User: The target is FAD-dependent thymidylate synthase from Candidatus Saccharibacteria.

Target sequence: MKITEASARLLNPFLDDLSDEFYLQMLLRHVEKCGRICYLSEPKNPEGSTEKFVQMLIKNGHESPLEHGSCTFKIVTDRAISQEIVRHRLASYSQESTRYCNYANGKFAREITVIESSGLAENEAREWLNLMEMSERTYLHQIDAGVKPEKARDVLPLCLKTELMMTANFREWRHFLKLRGSRMAHPEIRKLARQIYEVFQQAIPVLVEDIEIFDDDAE

Starting minibinder sequence: GIDVDLLRRYIRDNRAQFSATDIRLLEEVLNVYERGRLTDDEAVERMLVFLGDRDNPADRRVVADSLRR

Structure prediction before any mutation:
Amino acid sequence: MKITEASARLLNPFLDDLSDEFYLQMLLRHVEKCGRICYLSEPKNPEGSTEKFVQMLIKNGHESPLEHGSCTFKIVTDRAISQEIVRHRLASYSQESTRYCNYANGKFAREITVIESSGLAENEAREWLNLMEMSERTYLHQIDAGVKPEKARDVLPLCLKTELMMTANFREWRHFLKLRGSRMAHPEIRKLARQIYEVFQQAIPVLVEDIEIFDDDAE
Amino acid sequence: GIDVDLLRRYIRDNRAQFSATDIRLLEEVLNVYERGRLTDDEAVERMLVFLGDRDNPADRRVVADSLRR
Repeated sequence: MKITEASARLLNPFLDDLSDEFYLQMLLRHVEKCGRICYLSEPKNPEGSTEKFVQMLIKNGHESPLEHGSCTFKIVTDRAISQEIVRHRLASYSQESTRYCNYANGKFAREITVIESSGLAENEAREWLNLMEMSERTYLHQIDAGVKPEKARDVLPLCLKTELMMTANFREWRHFLKLRGSRMAHPEIRKLARQIYEVFQQAIPVLVEDIEIFDDDAE
Repeated sequence: GIDVDLLRRYIRDNRAQFSATDIRLLEEVLNVYERGRLTDDEAVERMLVFLGDRDNPADRRVVADSLRR
């Protein structure tokens, strides 16, 4: 059994050749070009014109032009959290399926992967680990006994790793970050929101500079 | 090939037309091209994101001139 952590990573079409900053700034420039037609405006000063234009949109609550920029994150999380993520209806999703996966298959090396449950005390974490190992053993035994994967999956935990592609426009990413970065969000989804926030903050800070992600580790 | 020195001089001589972000990203493309990781066509396409998209004829002309070898 493998244990991994939840993560979110930008899908950069330039791969290793050009930075995430290059890619996201290109999309932000596209937003500016599209948005200026709505205001029939030309930049007076090219220094920081994209940033100033986007900042004006956000300050004035005129966020619809942000919908012209969109990007995809590859999200690694558990089955339970993925069900919460896909409730953001203004996004597109492709997700790994447990119905068609056979974890006893050589492709999966006869093991499941689970997302680590954070915040458990040592004894509760040990109990959690024991149950995850039992779920794996039961699944593999049922497959070996001829139970079909679509039925054997019934013994798999909610902590089972899944992967999904999430494509959303910049306005929807802002909404996602405000909602899922808040104190009231589930800690595991807030971990993903923080990682997405950090990608935008480093590459196109104007998009997210007004958004606060609750700090679980404030001490 | 691309005349990288021509493009760098253009950016430097016209700094008032570019943000610090634009300059950093244009230099990123030129550096990657000099390391042989981009073809001529790829480098032109990526440069034009931040040059040609500003609807500036001089920007388009300097890219064209850099390829006339």

Advisor: All the structures and binding effects discussed here are computed predictions rather than measurements.

User: What do the binder substitutions V29L and R46Y do?

Advisor: Predicted binding is improved. In binder helix 2, L29 packs against target F22 as valine does, and in helix 3, Y46 takes over arginine's contacts with target F14, L18 and F22. A larger aliphatic side chain and an aromatic ring probably suit this hydrophobic patch better, though their effects cannot be separated. This variant becomes the baseline.

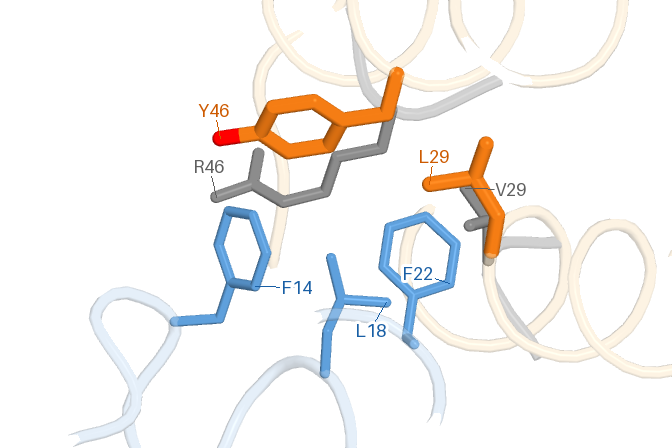
Binder R46Y and V29L beside target F14, L18 and F22, with old side chains gray, new ones orange and target residues blue. Dashes in these pictures mark polar contacts in a single prediction; a bond that most other predictions lack is treated as absent in the text.

User: What about R24K, L25R, E28Q and F50G?

Advisor: Predicted binding is greatly reduced, and the variant has no reliable placement. In the baseline, binder R24 forms a salt bridge with target E21, E28 hydrogen-bonds to target S19, and L25 and F50 both pack on target F22. Adding charge at 25 and removing the ring at 50 plausibly undermine that packing. The baseline stays.

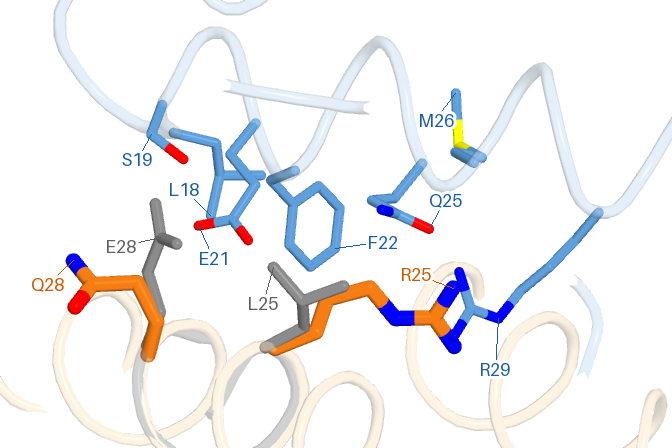
L25R and E28Q overlaid on the baseline pose, near target L18, S19, E21, F22 and Q25.

User: And R24K with E28V, Y46E and D53M?

Advisor: This also sharply reduces predicted binding, leaving no dependable pose. Valine cannot make binder E28's side-chain hydrogen bonds, and glutamate at 46 would bring charge to the hydrophobic patch. Removing binder D53 from near the like-charged target E32 evidently does not compensate. None is kept.

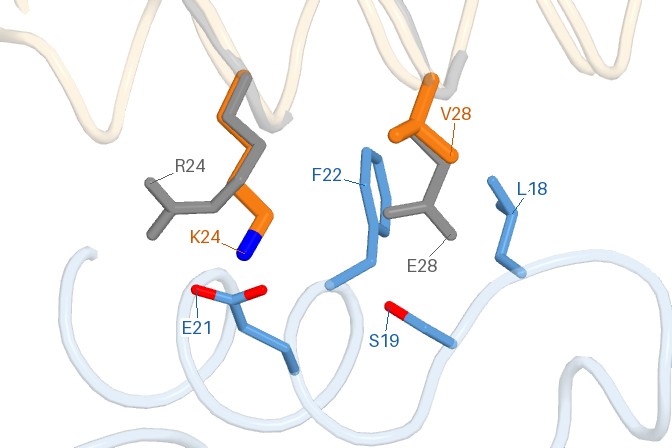
E28V and R24K on the baseline pose, with target L18, S19, E21 and F22.

User: How do L25Y and E28K fare?

Advisor: Predicted binding is much reduced, with no convincing complex. Binder L25 fits against target E21, F22 and Q25, where tyrosine may be too bulky. Lysine at 28 cannot accept hydrogen bonds from target S19 as glutamate can. Either could be responsible, and both are dropped.

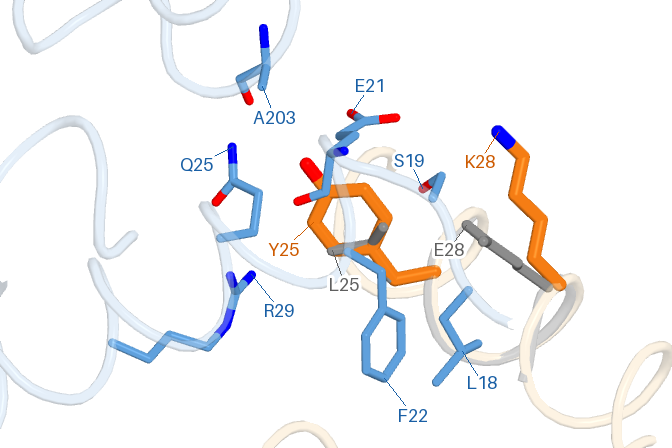
L25Y and E28K superimposed on the baseline pose, near target L18, S19, E21, F22 and Q25.

User: What happens with Y46F and F50D?

Advisor: There is a large reduction in predicted binding, and the pose becomes uncertain. Y46F only removes a hydroxyl, whereas F50D replaces a helix 3 ring lying against target F22, M26 and R29 with a short acid. F50D is the likelier cause, although it is not isolated. The baseline holds.

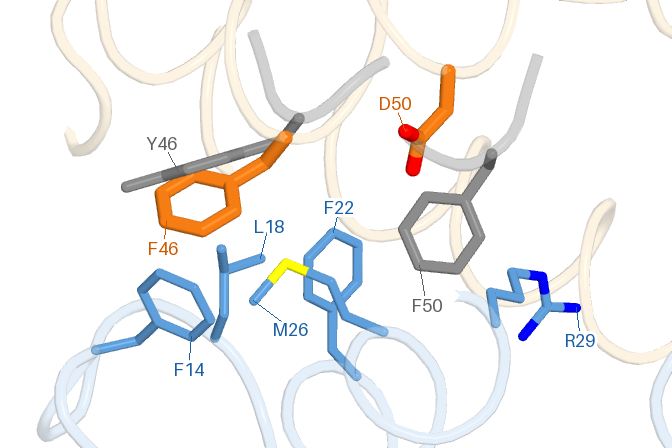
Y46F and F50D placed on the baseline pose, with target F14, L18, F22, M26 and R29.

User: What of T21V and V44A?

Advisor: Predicted binding is essentially unchanged. Binder V21, in helix 2, touches target Q25 just as the similarly shaped threonine does, suggesting that the hydroxyl matters little. Position 44, in helix 3, has no persistent target contact either way. Neither substitution is adopted.

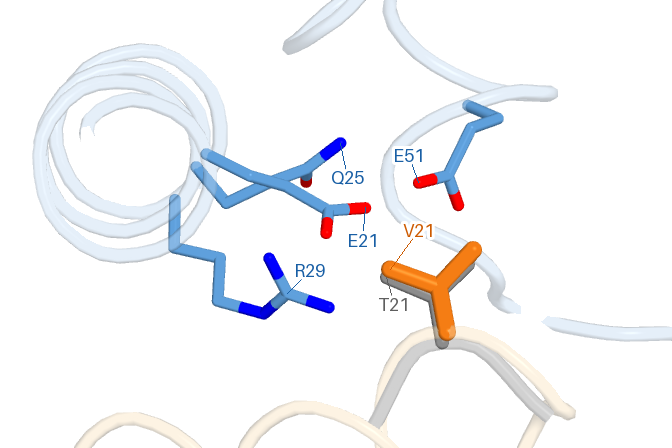
T21V beside target E21, Q25, R29 and E51.

User: Suppose the binder takes D22P, L25V, V32Q and Y46N?

Advisor: Predicted binding is strongly reduced, and no trustworthy pose emerges. Proline cannot form binder D22's salt bridge with target R29 and may distort helix 2. The others shrink L25, put an amide where V32 meets target D17 and L18, and remove the Y46 ring. Several losses may add up, and the variant is set aside.

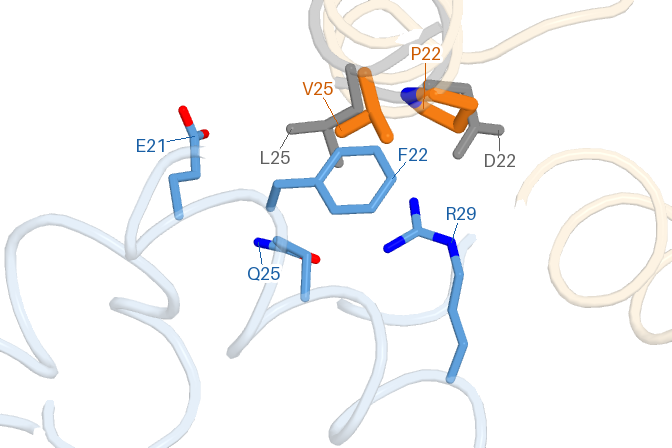
L25V and D22P mapped onto the baseline pose, near target E21, F22, Q25 and R29.

User: How about D22E, E28R, Y46H and F50D?

Advisor: Again predicted binding is greatly reduced, with the binder's position unresolved. D22E preserves the charge facing target R29, but E28R reverses the one beside target S19. Y46H and F50D make both binder contacts with target F22 from helix 3 more polar, probably weakening the packing. The baseline remains.

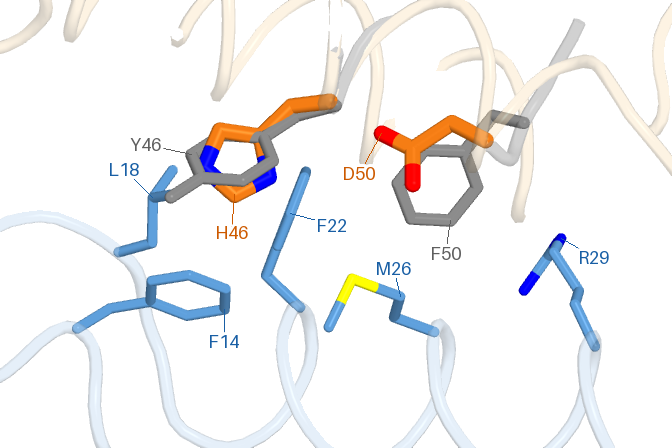
Y46H and F50D on the baseline pose, beside target F14, L18, F22, M26 and R29.

User: And L25Y, E28F, R37L and F50Y?

Advisor: The combination reduces predicted binding severely and yields no credible pose. It adds bulk around target F22 while removing the side chains behind two polar links: binder E28 to target S19, and binder loop residue R37 to target D17. Extra hydrophobic surface apparently cannot stand in for that fit. Nothing carries forward.

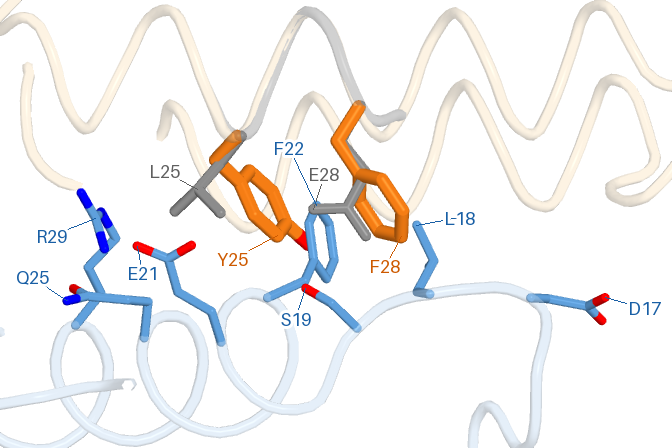
E28F and L25Y overlaid on the baseline pose, with target D17, L18, S19, E21, F22 and Q25.

User: What do E28A and R37Y give?

Advisor: Predicted binding is heavily reduced, without a reliable pose. Binder L25, Y46 and F50 are all retained, but alanine cannot hydrogen-bond to target S19, nor tyrosine form a salt bridge with target D17. At least one of these two binder positions therefore seems important. Both substitutions are discarded.

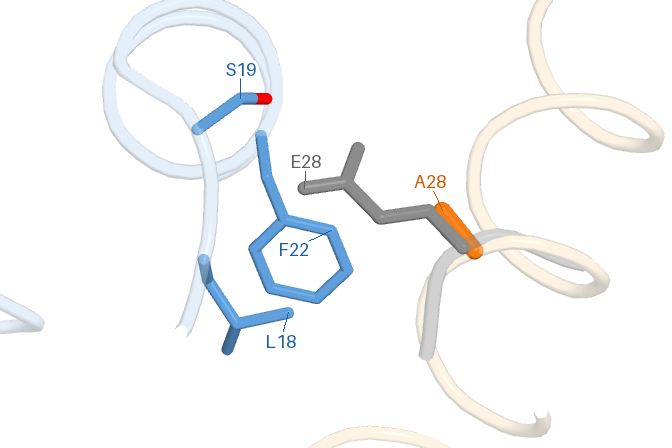
E28A set on the baseline pose, next to target L18, S19 and F22.

User: What about V32A, M47F, V49A and P57A?

Advisor: Predicted binding is improved. The binder's alanines at 32 and 49 only graze what the valines pack against: target D17 and L18, and target M26, respectively. Positions 47 and 57 make no lasting target contact before or after. Binder D53 gains a salt bridge with target R36, while binder T21 and E28 lose packing on target Q25 and F22, respectively.

The smaller side chains may let the binder settle differently, or F47 and A57 may favor its fold, but none can be credited alone. All four enter the baseline.

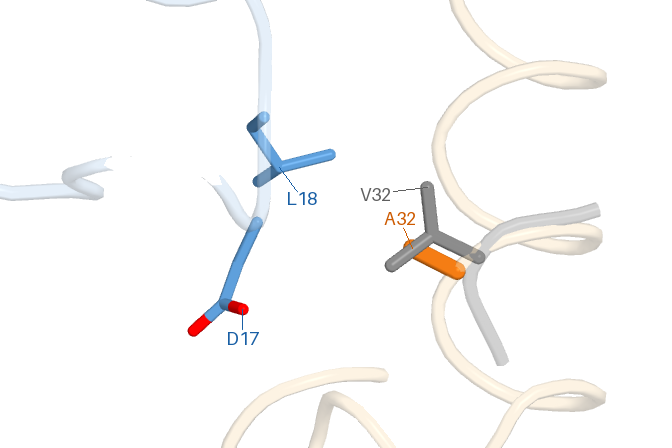
V32A beside target D17 and L18.

User: How does the binder respond to A20G, L25E, E28T and F50I?

Advisor: Its predicted binding is drastically reduced, and its placement is unclear. L25E brings an acid near target E21 and F22, threonine may be too short to reach target S19, and F50I removes the ring against target F22 and R29. Binder A20 has no regular target contact, but glycine could loosen helix 2. The baseline is retained.

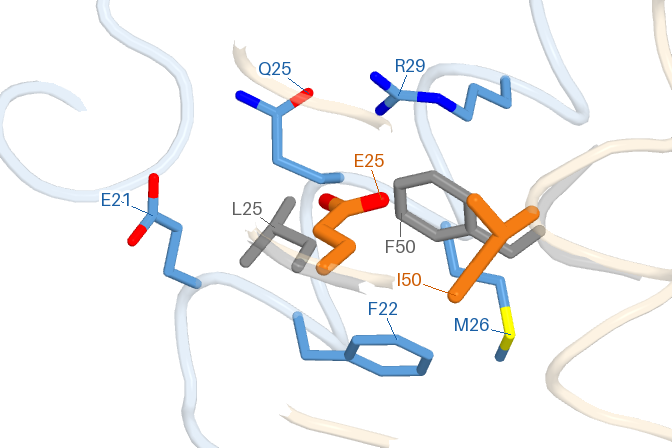
L25E and F50I superimposed on the baseline pose, near target E21, F22, Q25, M26 and R29.

User: And R9Q with V44R?

Advisor: Predicted binding is reduced. Neither position, in binder helices 1 and 3, consistently touches the target before or after. Binder Y46 gains contact with target M26 while binder L29 loses target L18, hinting at a shift, but the contacts do not clearly explain the decline. Neither is kept.

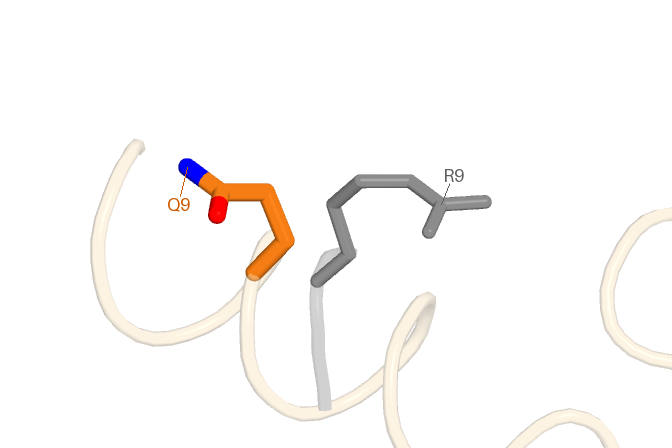
R9Q, with no target residue close enough to be drawn.

User: What comes of A16P and A32K?

Advisor: The result is a large reduction in predicted binding. Binder K32 hydrogen-bonds to the backbone of target D16 and D17, which alanine does not. However, the binder's D53 salt bridge with target R36 disappears, as does packing by its E28 on target L18 and its R37 on target D17. Lysine may displace the binder, or P16, which has no steady target contact, may disturb helix 1. The baseline stands.

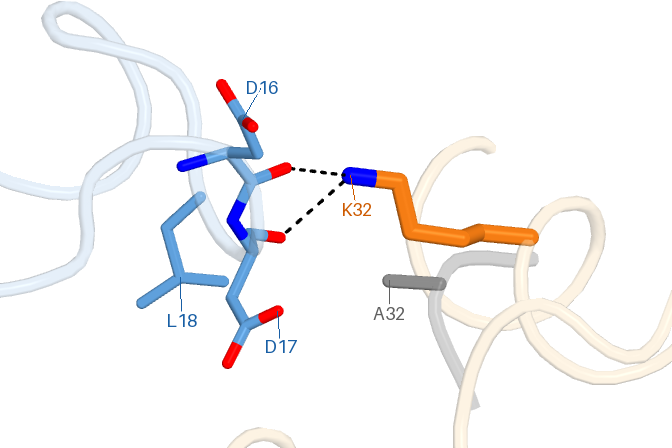
A32K beside target D16, D17 and L18.

User: What about N31D, F47L, A57P and D59N?

Advisor: Predicted binding is greatly reduced, although none of these positions steadily contacts the target before or after. Binder D53 loses its salt bridge with target R36. Binder R54 pairs with target E32 but approaches the like-charged target R29, and binder R37 gains a hydrogen bond to target D16's backbone. An indirect effect through the binder's fold is plausible, and the variant is not adopted.

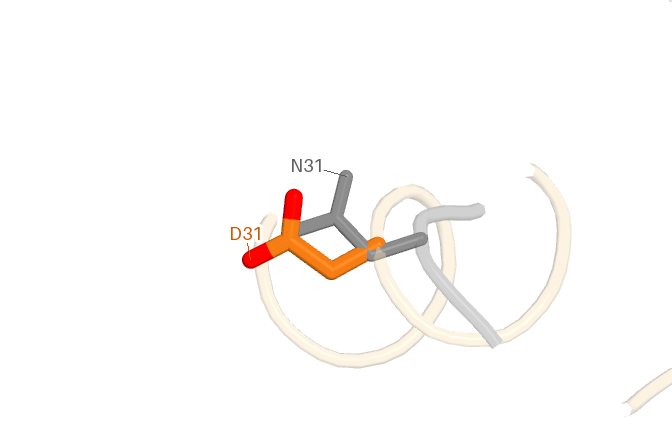
N31D, with no target residue near enough to be shown.

User: Which design is best overall, and what does this target want?

Advisor: The best carries V29L, V32A, R46Y, M47F, V49A and P57A, and its predicted binding is greatly improved over the start.

Final sequence: GIDVDLLRRYIRDNRAQFSATDIRLLEELLNAYERGRLTDDEAVEYFLAFLGDRDNAADRRVVADSLRR

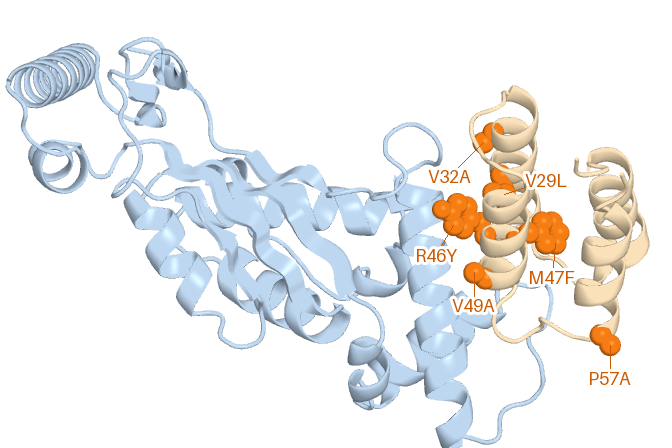
The whole final complex, with the target pale blue, the binder pale orange and side chains that differ from the start as orange spheres.

The predictions favor a hydrophobic cluster around target F22 and neighboring L18 and F14: leucines at binder 25 and 29, tyrosine at 46 and phenylalanine at 50. Around it, they favor binder E28 hydrogen-bonding to target S19, and salt bridges from binder D22, R24, R37 and D53 to target R29, E21, D17 and R36, respectively. Alanine is accommodated at binder 32 and 49.

They argue against adding charge to the cluster, removing its rings or introducing helix prolines. Every variant replacing binder L25, E28 or F50 has much reduced predicted binding, though none changes one alone. Even positions away from the interface deserve caution, since altering them can reduce predicted binding too.